The starting design was a 118-residue nanobody that lay against its target, a secreted protein, using one framework face and all three CDR loops.

Target sequence: MKMRAIAGFAMIGLWGAIASAQAQDKVVQPQQTFSFMPNAYGCLSKDKFDSADQHAQAGEQQKMQEFFTGFQCIPAPEGAHFRVVQVVGHDVEFVNAANSDTQGLWTADRFIKQ

Starting nanobody: QWQLVESGGGLVQAGGSLRLSCTASGFTISDYHVGWYRQTAGNEREWVAFILKSGFILYADSVKGRFTISRDNAKNTVYLQMNSLKPEDTAVYYCAAANDDDLKNAHWGQGTPVTVSS

Structure prediction before any mutation:
């Protein structure tokens, strides 16, 4: 099991500049439904996600993996639909799309397929 | 004493079903997020299914549609119903319970082995 979640997204982010003013390219909104990009993940709290993502961005694969084996983060399934609960900067809290719950997992806006 | 105990594992033929139980003692399982993991020899544990204390449920792609997680608060137990089992589901299955404020409150069971024969 290998966690190299960041390489492909950096290139996608650069090409986002083609975009001009399409709403689906821009800011993730509360209550928006979505599916995940490949290699996405979610964590039990915003702080846990931020810590895991800091390790991922630093290339610290062993420390990043500990968040998954330690029951702090899980890989996000690509084939399911989710709903945004709240957005704090680039952090996004999500639940299943059909669910009325207001407490979910945390991920980053870059993992959300527009 | 805080414990999680898995049970319900065993030997089953492909296409069969098993129900795993994860029973908590010493704490109220509905106050915790609960997950099922599995591990094969020589590999790290992999996540299978997840239920938050709020009731939010999520499955790994490899088991979606075949496995169902549920919670019975009266029995202080979380279940994993495993249907349409495949040989690749062979593993030791662990449950874990955690809250979102303290990593030291994560509780792991000792595991229940599942073997799916072809």
């Amino acid at each position: 099991m290998k966690m190299r979640a960041i390489a492909g997204f950096a290139m996608i982010g650069l090409w986002g500049a083609i975009a001009s003013a399409q709403a689906q390219d821009k800011v993730v909104q509360p209550q928006q439904t979505f599916s995940f990009m490949p290699n996405a993940y979610g964590c039990l709290s915003k702080d846990k996600f931020d810590s895991a993502d800091q390790h991922a961005q630093a290339g610290e694969q062993q420390k990043m993996q500990e968040f998954f084996t330690g029951f702090q983060c899980i890989p996000a399934p690509e084939g399911a639909h989710f709903r945004v609960v709240q957005v704090v900067g680039h952090d996004v809290e999500f639940v299943n799309a059909a669910n009325s719950d207001t407490q979910g997992l945390w991920t980053a806006d870059r993992f959300i397929k527009q | 004493q805080w414990q999680l105990v898995e049970s319900g594992g065993g030997l089953v033929q492909a296409g069969g079903s098993l129900r795993l139980s994860c029973t908590a003692s010493g704490f109220t399982i509905s106050d915790y997020h609960v997950g099922w993991y599995r591990q094969t020899a020589g590999n790290e544990r992999e996540w299978v299914a997840f239920i938050l204390k709020s009731g939010f449920i999520l499955y790994a792609d490899s088991v979606k549609g075949r496995f169902t997680i549920s919670r019975d608060n009266a029995k202080n137990t979380v279940y994993l119903q495993m249907n349409s089992l495949k040989p690749e589901d062979t593993a030791v299955y662990y449950c874990a319970a955690a809250n979102d404020d303290d990593l030291k409150n994560a509780h792991w069971g000792q595991g229940t082995p599942v073997t799916v024969s072809s």

With each chain numbered sequentially, not by an antibody scheme, binder residues Y37, F50, A96, A98 and W108 surrounded target F71. Nearby, binder H33 met target L44 and binder W47 met target I74. CDR2 covered the target's surface around V95, N96 and L105, while CDR3 reached its K48. All structures and binding effects described here were computed, and none was tested by experiment.

The first mutant, L52W, replaced a CDR2 leucine that rested on target G104 and L105. The model indicated impaired binding, and the start remained the working design. The tryptophan could not be placed reliably, so its contacts offered no explanation.

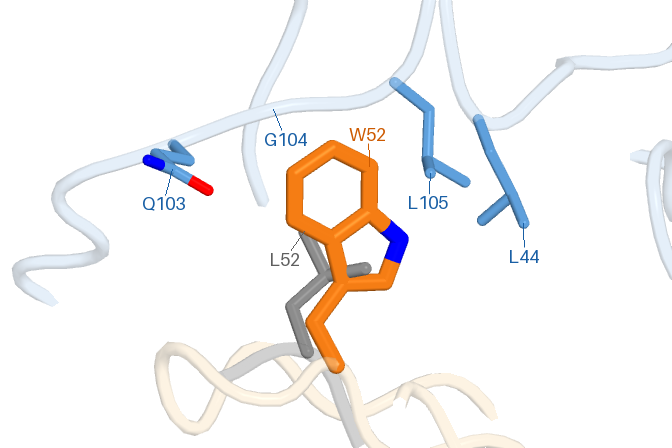
L52W beside target L44, Q103, G104 and L105, with the old side chain gray, the new one orange and target residues blue. In every panel, a dashed line is a polar contact in that particular model; the text follows the consensus of the predictions, so the two can differ.

K53Y changed the neighboring lysine, which only grazed target Q103. It yielded a tighter predicted binder and became the working design. The tyrosine lay against Q103 and hydrogen-bonded to it, and binder R45 gained a hydrogen bond to the backbone of target T69. A rigid ring with a polar tip probably suited the glutamine better than a flexible, charged chain.

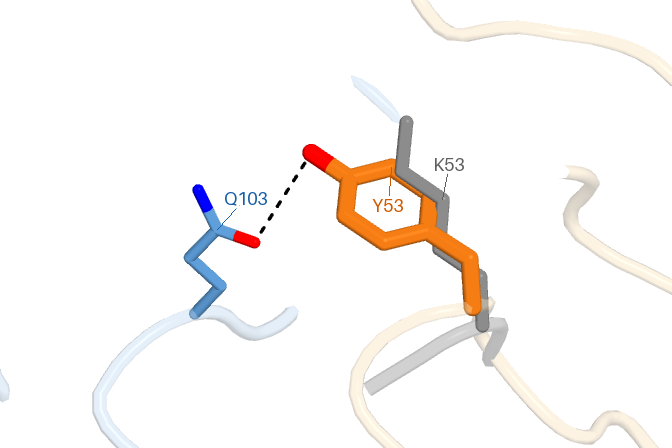
K53Y beside target Q103.

L103M altered a CDR3 leucine in contact with target L44 and K48. Computed binding was weaker, and leucine stayed. Methionine kept K48 but exchanged L44 for target Q72, while binder R45 lost its hydrogen bond and binder W108 left target G70. The branched leucine may have seated the loop better.

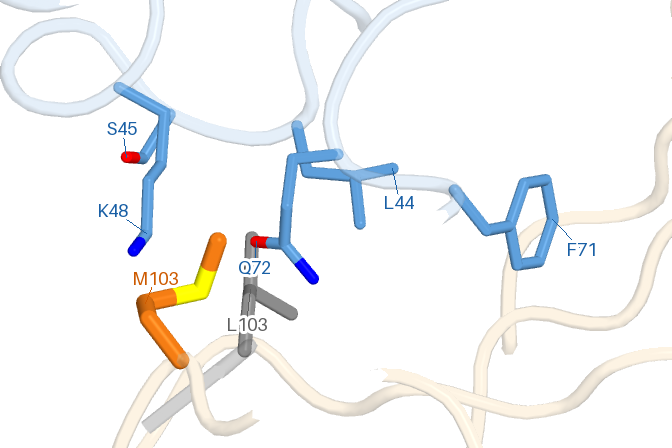
L103M near target L44, K48 and Q72.

L103S put a small polar residue in place of the same leucine. This variant showed greatly reduced binding in the model and was set aside. Serine made only a backbone hydrogen bond to target K48. Together, the two mutants suggested that nonpolar bulk mattered here, with methionine a partial substitute.

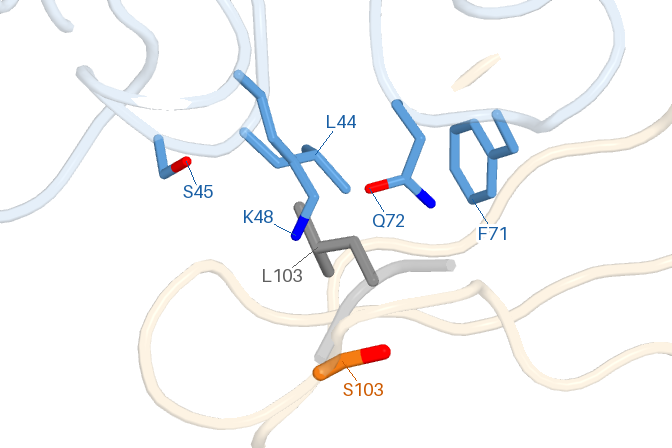
L103S near target L44, K48 and Q72.

F56M+A98R changed a phenylalanine spanning target V95, N96, D101, G104 and L105, and an alanine touching target F71. The predicted effect was favorable, and both substitutions entered the working design. Methionine kept V95 and N96, while arginine reached target L44 as well as F71, despite approaching the like charge of target K48. Either a more adaptable side chain at 56 or wider coverage at 98 could have helped, and the pair did not separate them.

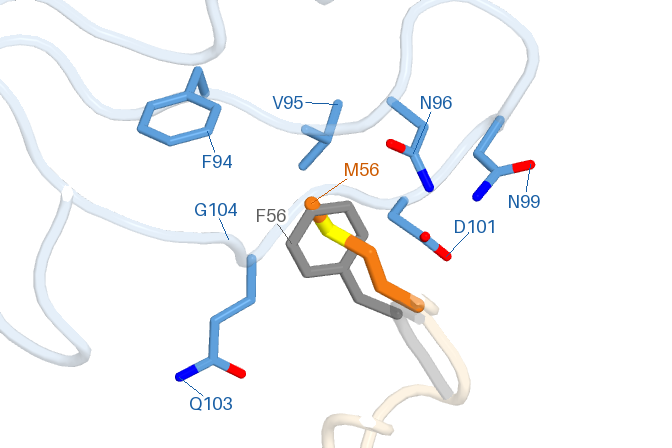
F56M, one of the paired substitutions, near target V95, N96, D101 and G104.

F50D replaced a ring that lay against target L44, F71 and I74. Predicted affinity fell sharply relative to the working design, which was kept. Aspartate made only faint contact with I74. The likely costs were lost hydrophobic packing and a charge stripped of water beside nonpolar side chains.

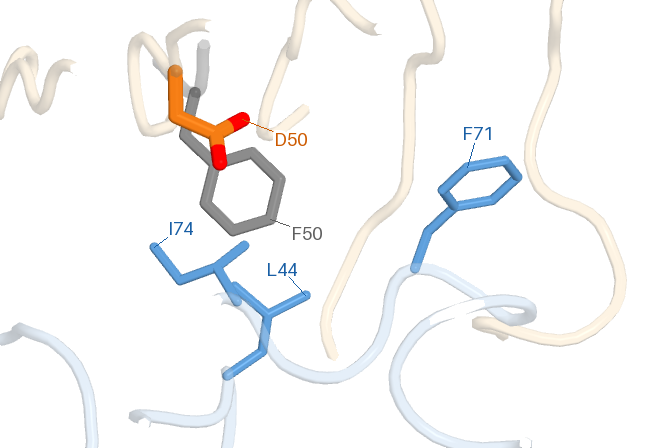
F50D facing target L44, F71 and I74.

R98S shortened the arginine that touched target L44 and F71 near K48. Modeled binding was essentially unaltered, and arginine was retained. Serine kept only the F71 contact, so relief from charge repulsion may have offset the lost packing.

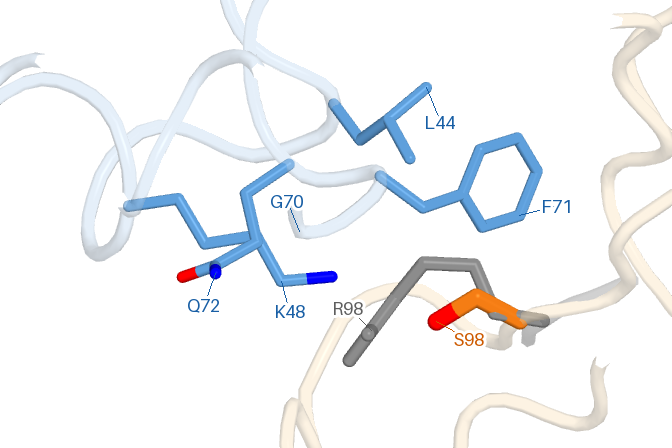
R98S near target L44, K48 and F71.

F50M exchanged the phenylalanine on target L44, F71 and I74 for methionine. The result was predicted to be a tighter binder and became the working design. Methionine preserved all three contacts, and binder Y37 gained a hydrogen bond to the backbone of target F68, although binder D61 came near the like-charged target E78. A flexible side chain that remained nonpolar, unlike aspartate, plausibly let the surrounding face settle more closely.

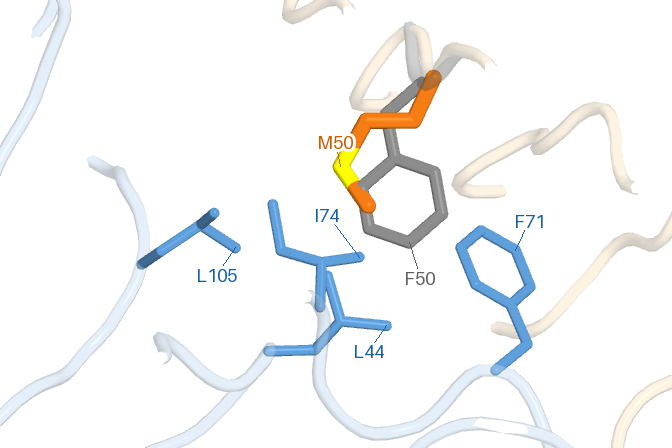
F50M facing target L44, F71, I74 and L105.

S54G removed a CDR2 side chain that just brushed target Q103. Computed binding was about the same, and serine stayed. Glycine had only a marginal contact with target D101, consistent with a peripheral position that contributed little.

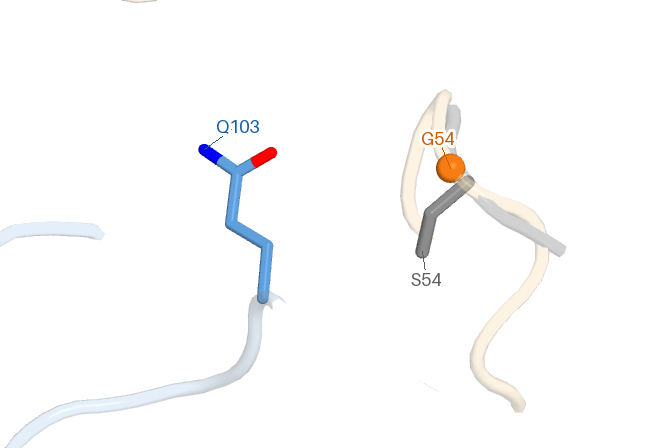
S54G beside target Q103.

G35N added an amide at a CDR1 glycine that scarcely reached target F71. The variant showed much lower predicted binding and was dropped. Asparagine merely skimmed target I74, while binder H33 lost target F71, binder E44 lost target T69, and the hydrogen bond from binder Y37 disappeared. A polar group in this nonpolar space probably disturbed its neighbors and gave little back.

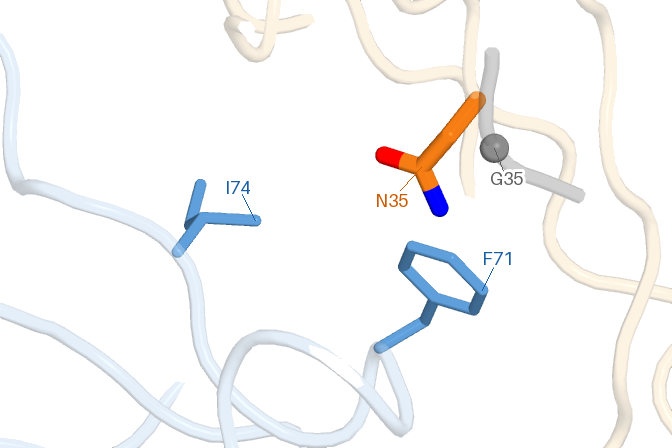
G35N near target F71 and I74.

R98H+D101E changed two CDR3 residues. By now the arginine touched target L44, K48 and F71 and hydrogen-bonded to the F71 backbone, while the aspartate hardly met K48. The modeled effect was strongly unfavorable, and neither substitution was kept. Histidine retained L44 and F71 without the hydrogen bond, and glutamate found no stable partner on the target. The loss could not be assigned to either, especially as serine had been tolerated at 98 in an earlier background.

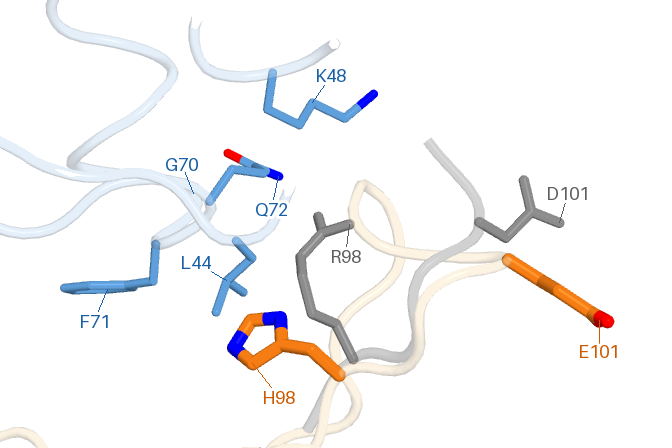
R98H+D101E near target L44, K48, F71 and Q72.

G35M placed a flexible nonpolar chain at the glycine bordering target F71. Predicted affinity decreased, and the working design kept glycine. Methionine did contact F71, but binder H33, Y37 and E44 lost the same interactions as with asparagine. The new contact apparently came at the expense of the existing fit.

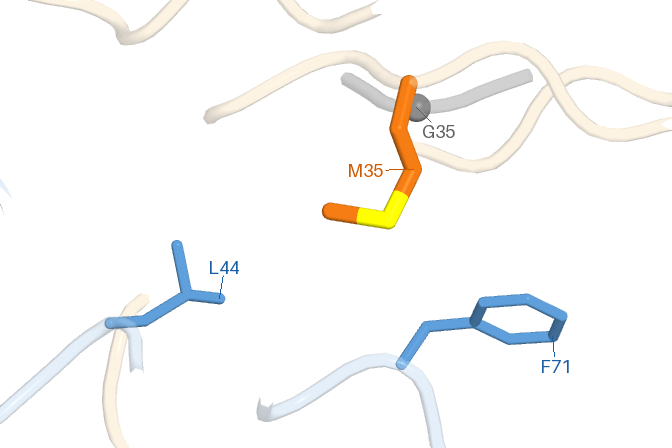
G35M near target L44 and F71.

M56T replaced the methionine lying on target V95, N96 and G104. The model reported impaired binding, so methionine remained. Threonine traded that packing for side-chain and backbone hydrogen bonds to target D101. Such bonds compete with water and probably did not repay the lost nonpolar contact.

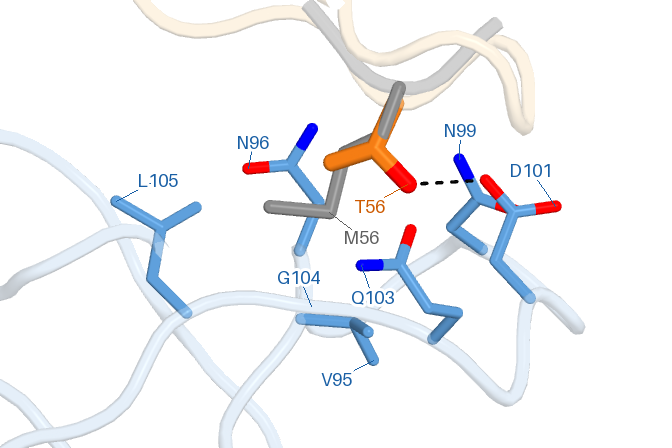
M56T near target V95, N96, D101 and G104.

G35F introduced an aromatic ring where glycine had only grazed target F71. It yielded a looser predicted binder and was not carried forward. The ring reached target L44, F71 and I74, but binder H33 and M50 both lost F71, suggesting that it competed for a surface already well covered.

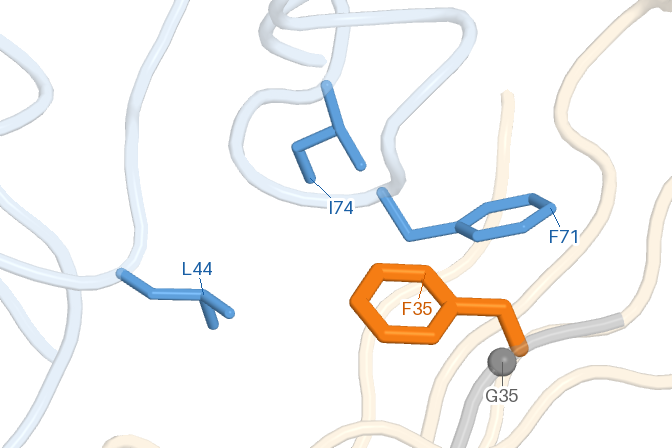
G35F facing target L44, F71 and I74.

A96Q enlarged an alanine that sat against target F71. Computed binding was far weaker, and alanine stayed. Glutamine made only glancing contact with target G70 and F71, and binder Y37 and R45 lost their hydrogen bonds to the target backbone. A space suited to a methyl group seemed unable to take a long polar chain.

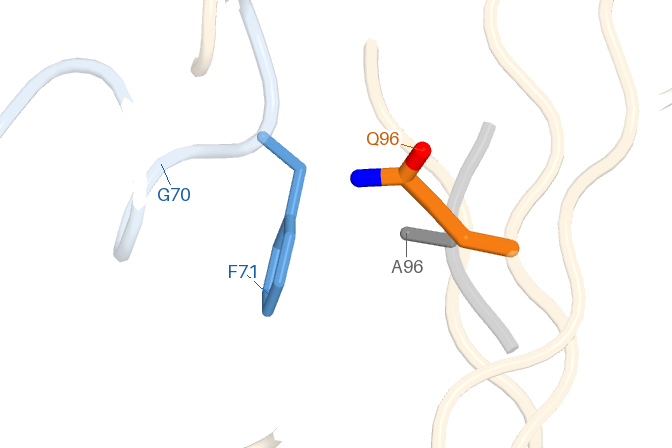
A96Q beside target G70 and F71.

H33A+D100W replaced a histidine resting on target L44 and F71 and an aspartate at the fringe of target L44 and K48. The variant showed greatly reduced binding in the model and was discarded. Alanine still touched both of the histidine's partners, tryptophan made no lasting target contact, and binder R98 lost its packing against K48. A smaller surface at 33, a disturbed CDR3, or both could have been responsible.

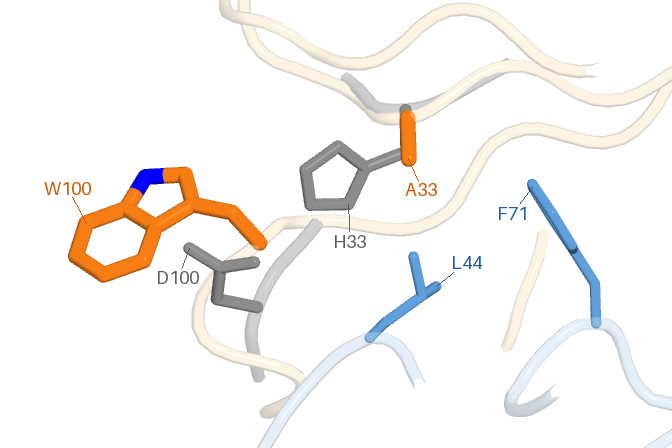
H33A+D100W with target L44 and F71.

G35W put tryptophan at the glycine next to target F71. Its predicted effect was strongly unfavorable, and glycine was retained. The indole met target L44 and F71, but binder H33, Y37 and E44 again lost interactions. Every replacement tried at 35 cost H33 its contact with F71, suggesting that glycine served by leaving room.

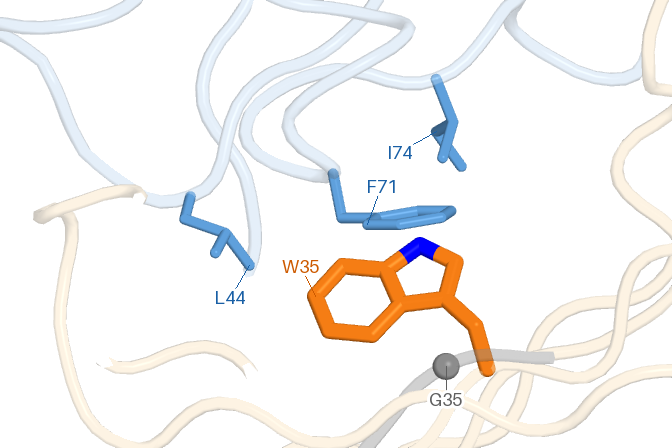
G35W facing target L44, F71 and I74.

The best design of the series carried F50M+K53Y+F56M+A98R. It was predicted to bind far better than the start, with a confidently modeled interface.

Final nanobody: QWQLVESGGGLVQAGGSLRLSCTASGFTISDYHVGWYRQTAGNEREWVAMILYSGMILYADSVKGRFTISRDNAKNTVYLQMNSLKPEDTAVYYCAARNDDDLKNAHWGQGTPVTVSS

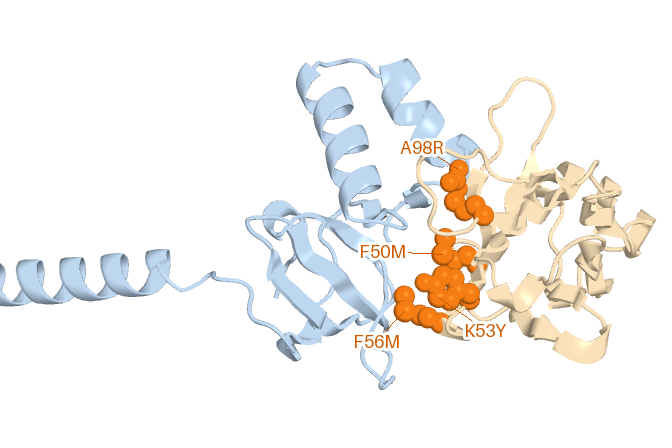
The final complex, with the target pale blue, the binder pale orange and the side chains that differ from the start as orange spheres.

The predictions favored a binder that enclosed the target's hydrophobic L44, F71 and I74 without crowding them. Binder H33, Y37, W47, M50, A96, R98 and W108 formed that enclosure, with Y37 and R45 hydrogen-bonding to the adjacent target backbone. Position 50 did best with flexible, nonpolar methionine, 35 with glycine and 96 with small alanine. Around this core, the models preferred leucine at binder 52 and 103, tyrosine at 53 to engage target Q103, and methionine over threonine at 56 to cover target V95 and N96. Binder position 54 tolerated glycine, and 98 tolerated serine in the background where it was tried.

The predictions disfavored a negative charge at 50, added bulk at 35 or 52, a long polar chain at 96, and small polar replacements at 56 or 103. New contacts were a poor bargain when they displaced those already surrounding target F71.